Client: The target is peptide-methionine (R)-S-oxide reductase from the DPANN group.

Target sequence: MNWKKKLSTEQYHILREKGTELPFTGKYLYNKGKGKYICAACGAALFSSETKFDSACGWPSFFAAEGNVELKKDTNQGMHRIEVLCKKCGGHLGHVFDDGPKPTGKRFCINSLSLDFKKEKT

Starting binder: SWEEMLREFRQGIQSVRQMARRGEYRSALRLARRVARGLRKAIKQLKRQRGYDRNVLRELERMLREIERLVRELERKQ

In silico complex, binder last:
Amino acid sequence: MNWKKKLSTEQYHILREKGTELPFTGKYLYNKGKGKYICAACGAALFSSETKFDSACGWPSFFAAEGNVELKKDTNQGMHRIEVLCKKCGGHLGHVFDDGPKPTGKRFCINSLSLDFKKEKT
Amino acid sequence: SWEEMLREFRQGIQSVRQMARRGEYRSALRLARRVARGLRKAIKQLKRQRGYDRNVLRELERMLREIERLVRELERKQ
Repeated sequence: MNWKKKLSTEQYHILREKGTELPFTGKYLYNKGKGKYICAACGAALFSSETKFDSACGWPSFFAAEGNVELKKDTNQGMHRIEVLCKKCGGHLGHVFDDGPKPTGKRFCINSLSLDFKKEKT
Repeated sequence: SWEEMLREFRQGIQSVRQMARRGEYRSALRLARRVARGLRKAIKQLKRQRGYDRNVLRELERMLREIERLVRELERKQ
């Protein structure tokens, strides 16, 4: 797949070059719609709107993932974080932390640019 | 955390300056405008919190002034 052809420059920077979108700029930060968040590159289902919560940070936050994520240790720039990747295409999504709410205690902090949203039909 | 968000804004400003030094003025301006927009939204969100940290606000406002100056400088180079 030619990701530079499929993805916008900004999406490519996030998904393929491990960038982080600027805080408070993502289109899904305050999205309250019901549905599924899919990988913007390959379409894999990554997060459900049912696990989305307001963490008061500048990126979309989820307390649980669907089965299509992979976790990887990230020590970039001396920081000790756990990277979240799309398991299907390897795209960079963001990071996960242990300061999240019940039931999981996890906070998946995810770039809007890594996601598309499939709204649930009502 | 606000500390992580401040770090990302500082990185954004540094990236704008690096692009400008390389003569990449169009890209620098586009990024600078995104940084400014993010900072304005961050200030608005911070002020909605009761008892917000004034040091964080001061730093956000300092960065906003800095990036707004860069935007004006870069616009003159277009």

Consultant: All structures and outcomes here come from computational prediction, and no binding has been measured.

Client: The first design is R7->Q/E8->K. In the binder's first helix, R7 touches target M79 near the like-charged R81, and E8 rests against target T20, P23 and W59. What happens?

Consultant: It is predicted to bind worse than the start, and cannot be placed reliably on the target. Either mutation could be responsible.

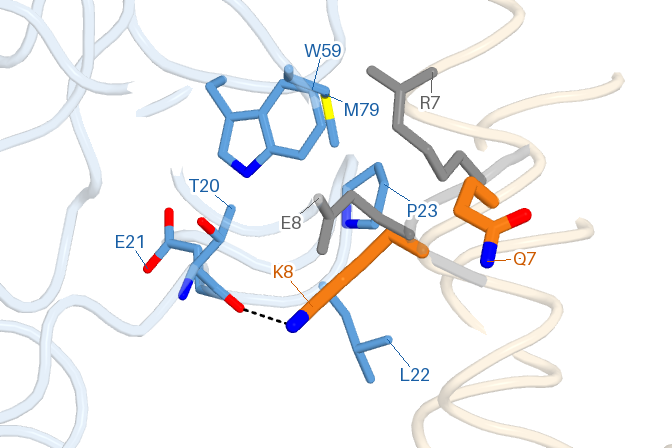
R7->Q/E8->K beside target T20, P23, W59 and M79, with old side chains gray, new ones orange and target residues blue. Here and below, any dashes link polar atoms that lie close in one sampled model; only those that persist from model to model count as bonds in the text.

Client: What about M5->Y? Binder M5 sits against target P23, F24, C57 and W59.

Consultant: The modelled interaction gets much weaker. No dependable pose emerges, perhaps because a rigid ring cannot fit where flexible methionine does.

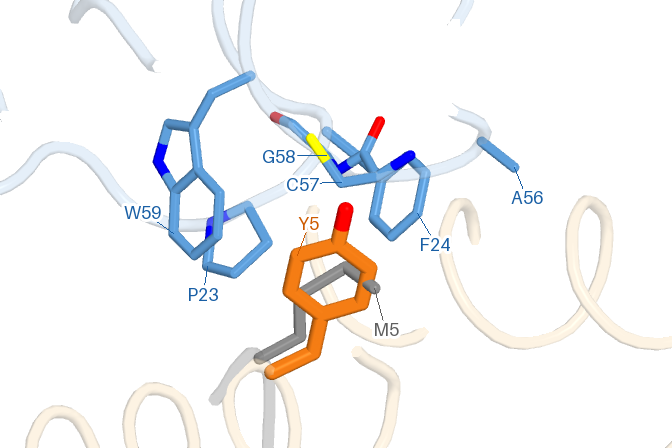
M5->Y laid onto the earlier pose, with target P23, F24, C57 and W59.

Client: And E8->V/A42->G? E8 contacts target T20, P23 and W59, while A42, in the binder's second helix, meets target F24.

Consultant: This design is predicted to bind better and becomes the running best. V8 keeps those contacts and adds target L22, while G42 only grazes F24. Valine plausibly suits this largely nonpolar patch better than a charge does, though neither mutation is tested alone.

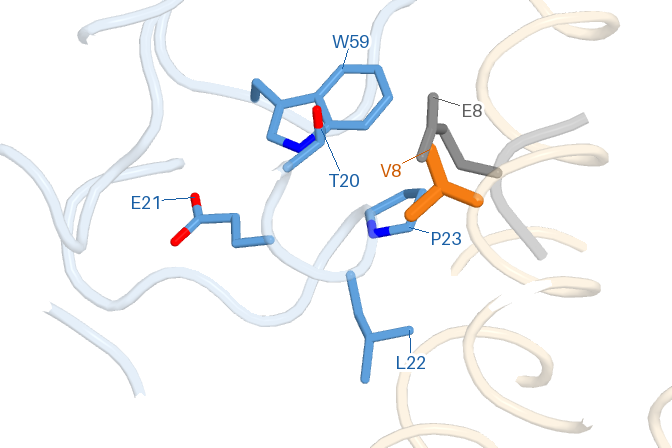
E8->V with target T20, L22, P23 and W59.

Client: From there, W2->R/F9->I? Binder W2, in the opening loop, touches target F24, and F9 touches target P23.

Consultant: The modelled interaction gets weaker. I9 still reaches P23, but R2 finds no lasting partner, and binder Q45 shifts from target F24 to Y30. Uncovering F24 may be the cost.

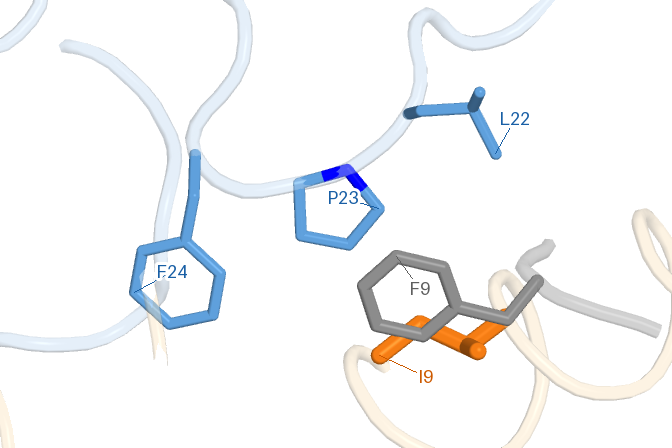
F9->I with target L22, P23 and F24.

Client: How about V35->Y, where the second helix meets target L22?

Consultant: It is predicted to bind far worse. The binder's placement becomes uncertain, which suggests too little room for tyrosine.

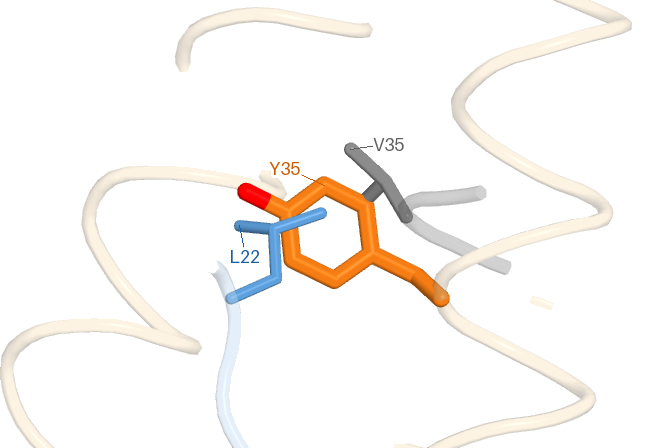
V35->Y with target L22.

Client: What does M5->W/K41->I do? M5 lies among target P23, F24, C57 and W59, and binder K41 also touches F24.

Consultant: The modelled interaction gets much weaker, with no reliable pose. Crowding at position 5 would echo the tyrosine result, but I41 may contribute.

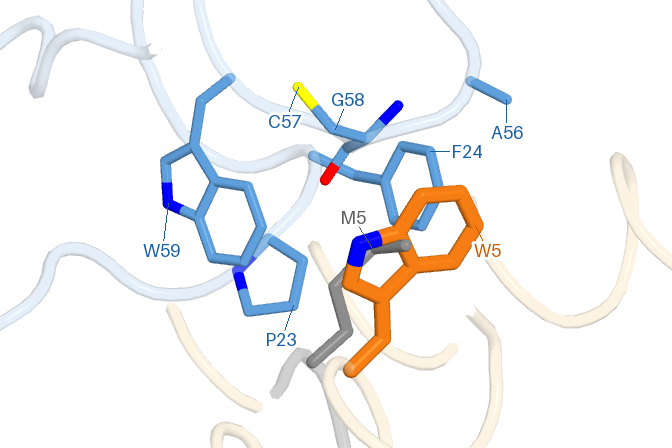
M5->W with target P23, F24, C57 and W59.

Client: And R30->F? This second-helix arginine forms a salt bridge with target E10 in the starting design, but has no stable contact in the running best.

Consultant: The design is predicted to bind much worse. F30 merely brushes E10. A nonpolar ring is a poor partner for glutamate, but the contacts don't explain so large a drop.

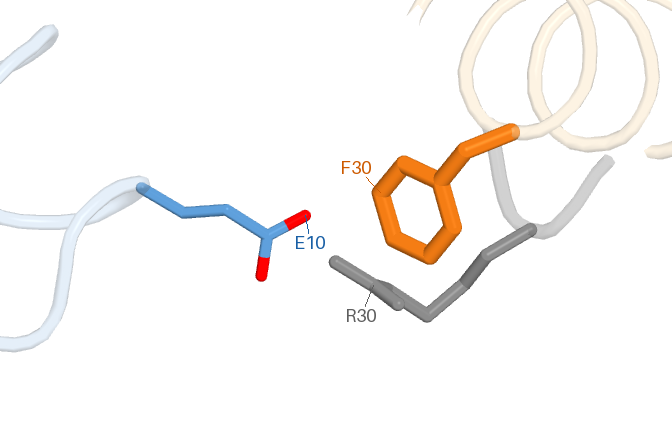
R30->F with target E10.

Client: What about G12->Y? This first-helix glycine only skims target L22.

Consultant: The modelled interaction gets stronger, and Y12 is carried forward. It hydrogen-bonds to the target's T20 backbone and lies against E21 and L22, while binder F9 gains target L22 and F24. Tyrosine probably fills vacant space and adds a polar anchor.

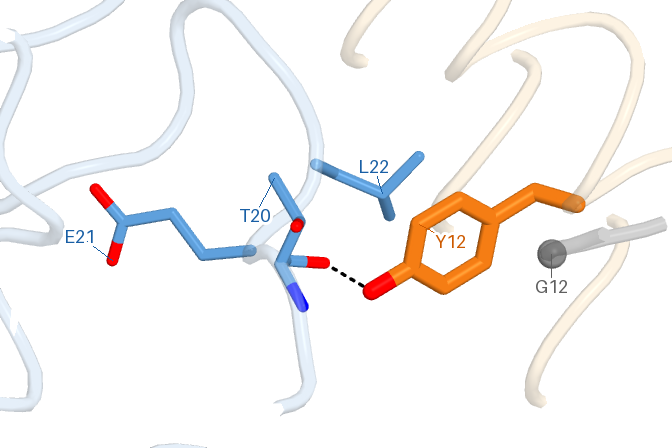
G12->Y with target T20, E21 and L22.

Client: How does M5->Y fare in this background, where M5 touches target P23, F24 and W59?

Consultant: Again it is predicted to bind far worse. Y5 keeps those neighbours and hydrogen-bonds to the target's G58 backbone. However, binder V8, F9 and Y12 lose target W59, F24 and E21 respectively, so the ring seems to unseat the rest of the helix.

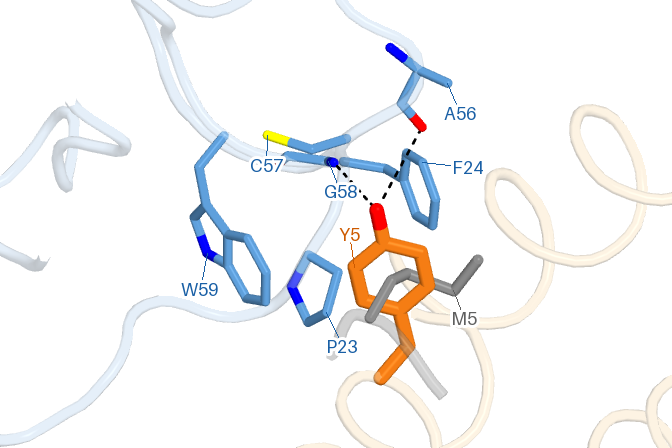
M5->Y with target P23, F24, G58 and W59.

Client: Next is W2->K/V8->W. W2 now contacts target F24 and A56, and V8 contacts target T20, P23 and W59.

Consultant: The modelled interaction weakens sharply. W8 retains valine's partners, but K2 only grazes target C57, and binder E4 loses W59. The missing ring at 2, the extra bulk at 8, or both could be responsible.

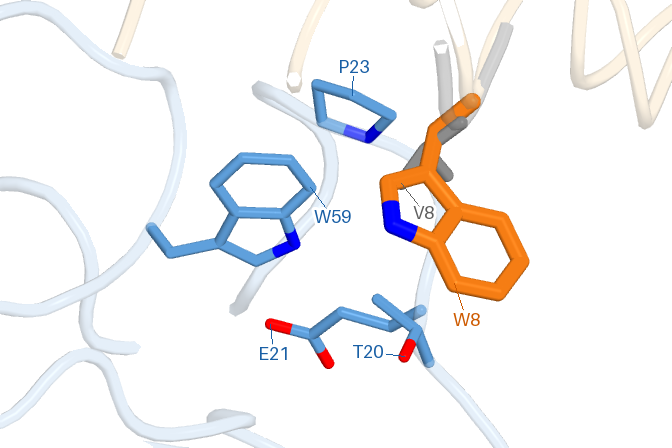
V8->W with target T20, P23 and W59.

Client: And M5->Q, at the methionine beside target P23, F24 and W59?

Consultant: That is predicted to bind better, giving a new running best. Q5 gives up F24, keeps P23 and W59, and hydrogen-bonds to the target's C57 backbone. Tyrosine also makes a backbone bond here, so glutamine's advantage is probably making one while staying slim and flexible.

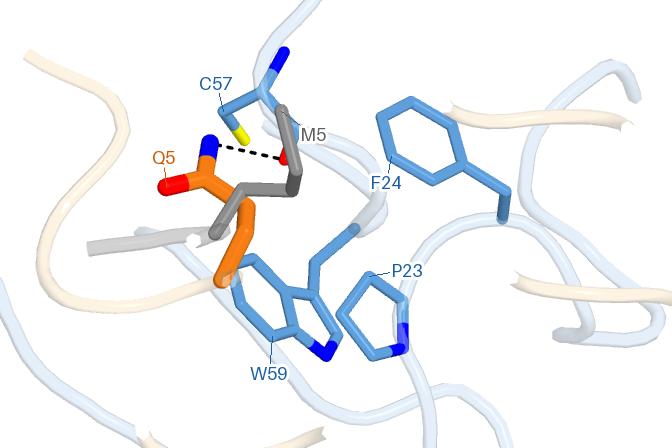
M5->Q with target P23, F24, C57 and W59.

Client: What about V35->A/K41->G? V35 touches target L22, and K41 touches target F24.

Consultant: The modelled interaction gets stronger, so both mutations stay. A35 still meets L22, G41 hardly reaches F24, and binder R34 gains target T25. Smaller side chains may let the second helix settle closer, though their contributions can't be separated.

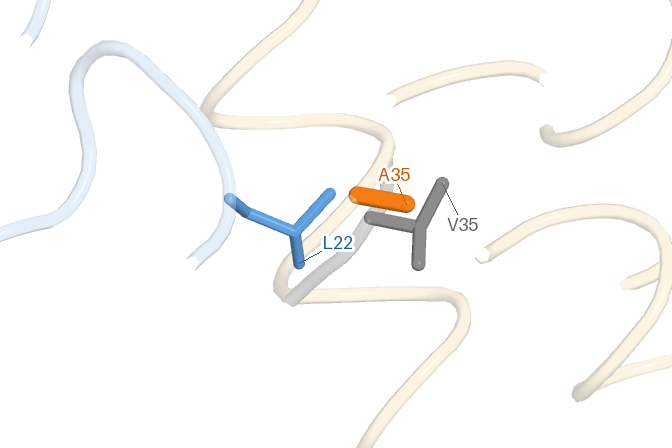
V35->A with target L22.

Client: Then G38->W/Q45->E, in the same helix? G38 lightly touches target P23, F24 and T25, and Q45 rests on target F24 and A56.

Consultant: This pair is predicted to bind much worse, and its pose is uncertain. Tryptophan probably cannot fit where glycine lies so near the target loop, although the new charge could also matter.

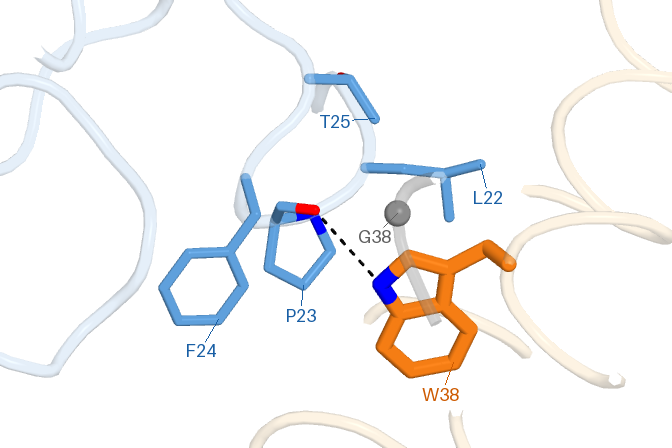
G38->W with target L22, P23, F24 and T25.

Client: How about L31->M? This second-helix leucine has only a glancing contact with target L22.

Consultant: The modelled interaction gets far weaker. M31 holds no steady contact, binder Y12 loses target E21 and its bond to T20, and binder A35 loses L22. Leucine may therefore help position the residues that touch the target.

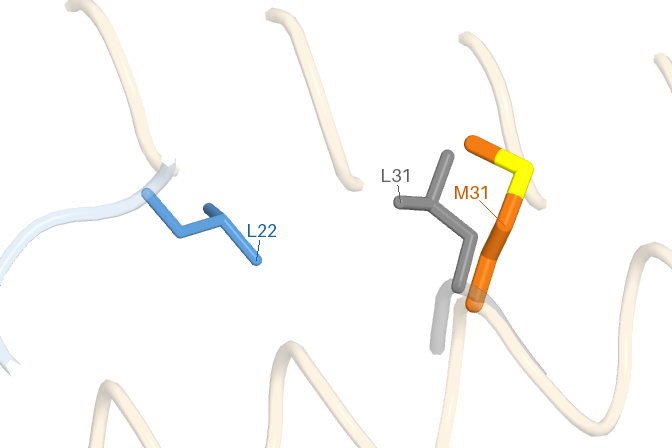
L31->M with target L22.

Client: And F9->Y/R34->Y? F9 lies against target L22 and P23, and R34 against target L22 and T25.

Consultant: It is predicted to bind much worse. Both keep their partners, and Y34 adds hydrogen bonds to T25 and the L22 backbone. Yet binder Y12, A35 and Q45 lose target E21, L22 and A56 respectively, suggesting local gains at the expense of overall fit.

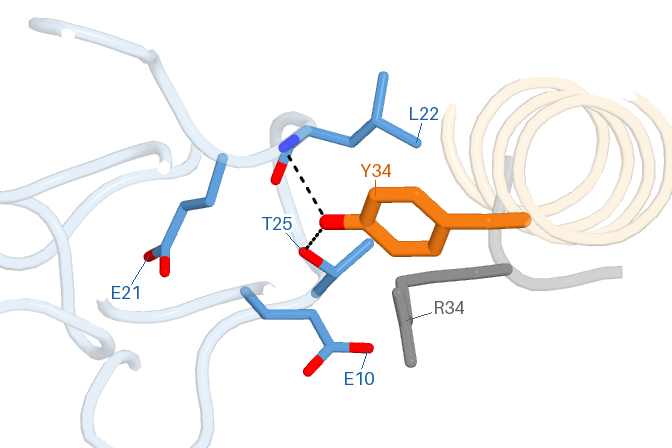
R34->Y with target E10, E21, L22 and T25.

Client: What happens with W2->I/G41->I? W2 leans on target F24, which G41 just brushes.

Consultant: The modelled interaction gets much weaker. I41 reaches F24, but I2 has no stable partner, and binder E4 loses a salt bridge with target R81. The new F24 contact apparently cannot offset those losses.

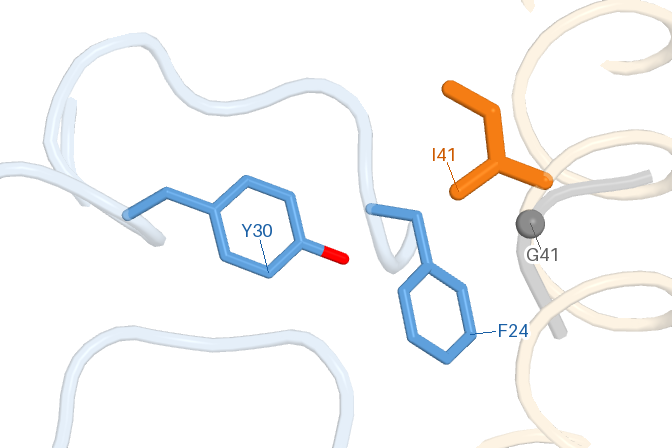
G41->I with target F24 and Y30.

Client: And Y12->F? Y12 contacts target T20, E21 and L22, and hydrogen-bonds to the T20 backbone.

Consultant: The design is predicted to bind far worse. It adopts a different pose, with F12 against target P23 and F24. Only the hydroxyl is removed, so its hydrogen bond likely helps set the binder's orientation.

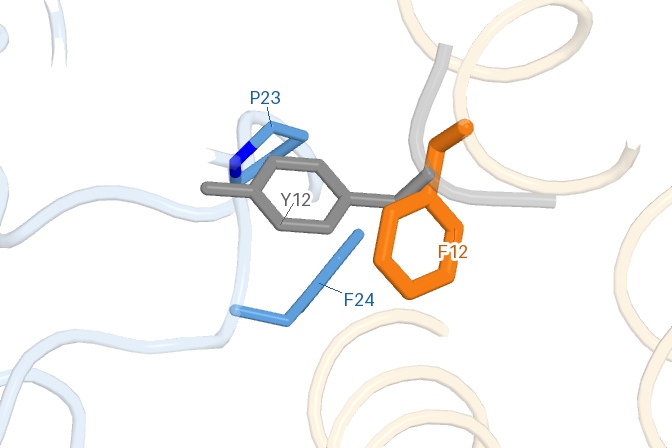
Y12->F with target P23 and F24, the old binder laid onto the new pose.

Client: What about W2->A/R34->W? W2 touches target F24, and R34 touches target L22 and T25.

Consultant: The modelled interaction weakens greatly. W34 spreads across target E21, L22, T25 and L113 and hydrogen-bonds to T25. But A2 makes no lasting contact, and binder Y12 and Q45 lose target E21 and A56, as in the Y34 design. Either mutation may disturb the fit.

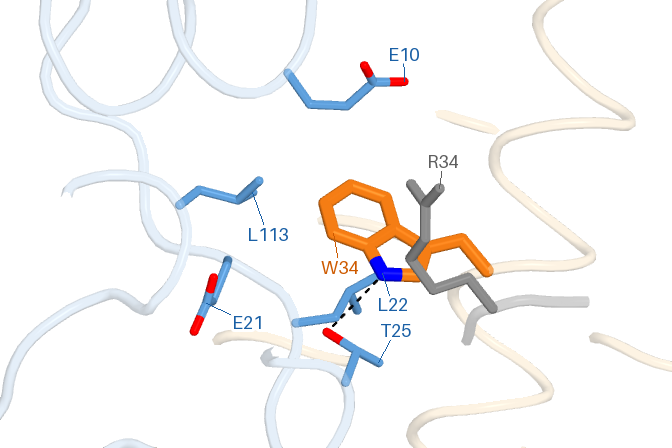
R34->W with target E21, L22, T25 and L113.

Client: Which design is best overall?

Consultant: The one carrying M5->Q/E8->V/G12->Y/V35->A/K41->G/A42->G. It is predicted to bind far better than the start, with a confidently modelled interface.

Its sequence: SWEEQLRVFRQYIQSVRQMARRGEYRSALRLARRAARGLRGGIKQLKRQRGYDRNVLRELERMLREIERLVRELERKQ

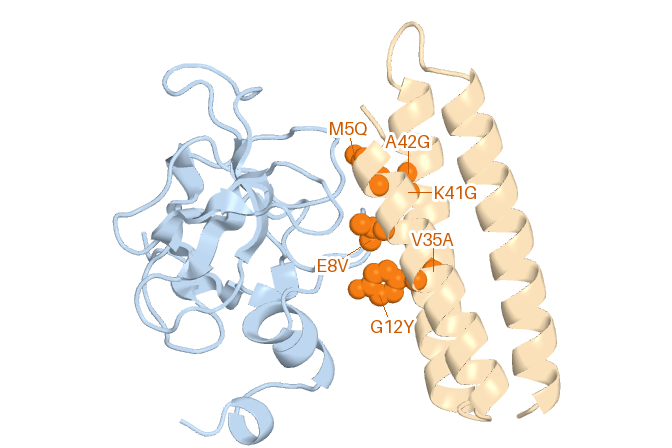
The final complex, with the target pale blue, the binder pale orange and side chains that differ from the start as orange spheres.

Client: So what does this target want from a binder?

Consultant: The predictions favor close coverage of the target's T20 to T25 loop and W59, anchored by hydrogen bonds to its backbone. On the binder's first helix, that means slender Q5 bonding to target C57, Y12 bonding to target T20, and nonpolar V8 and F9 around target P23. Alongside, binder E4 pairs with target R81, and binder R7 lies against target M79.

On the second helix, they favor small residues at 35, 38, 41 and 42, though much of that evidence comes from paired mutations. They also favor keeping R30 and L31, with R34 against target L22 and T25. Binder Q45 and W2 cover target F24, and every design replacing W2 is predicted to bind worse, although each carries another mutation.

They disfavor aromatic rings at binder positions 5, 30 and 35, possibly also at 8, 34 and 38, and removal of the Y12 hydroxyl. Extra contacts from a bulky residue appear to be a poor trade when they loosen the rest of the interface.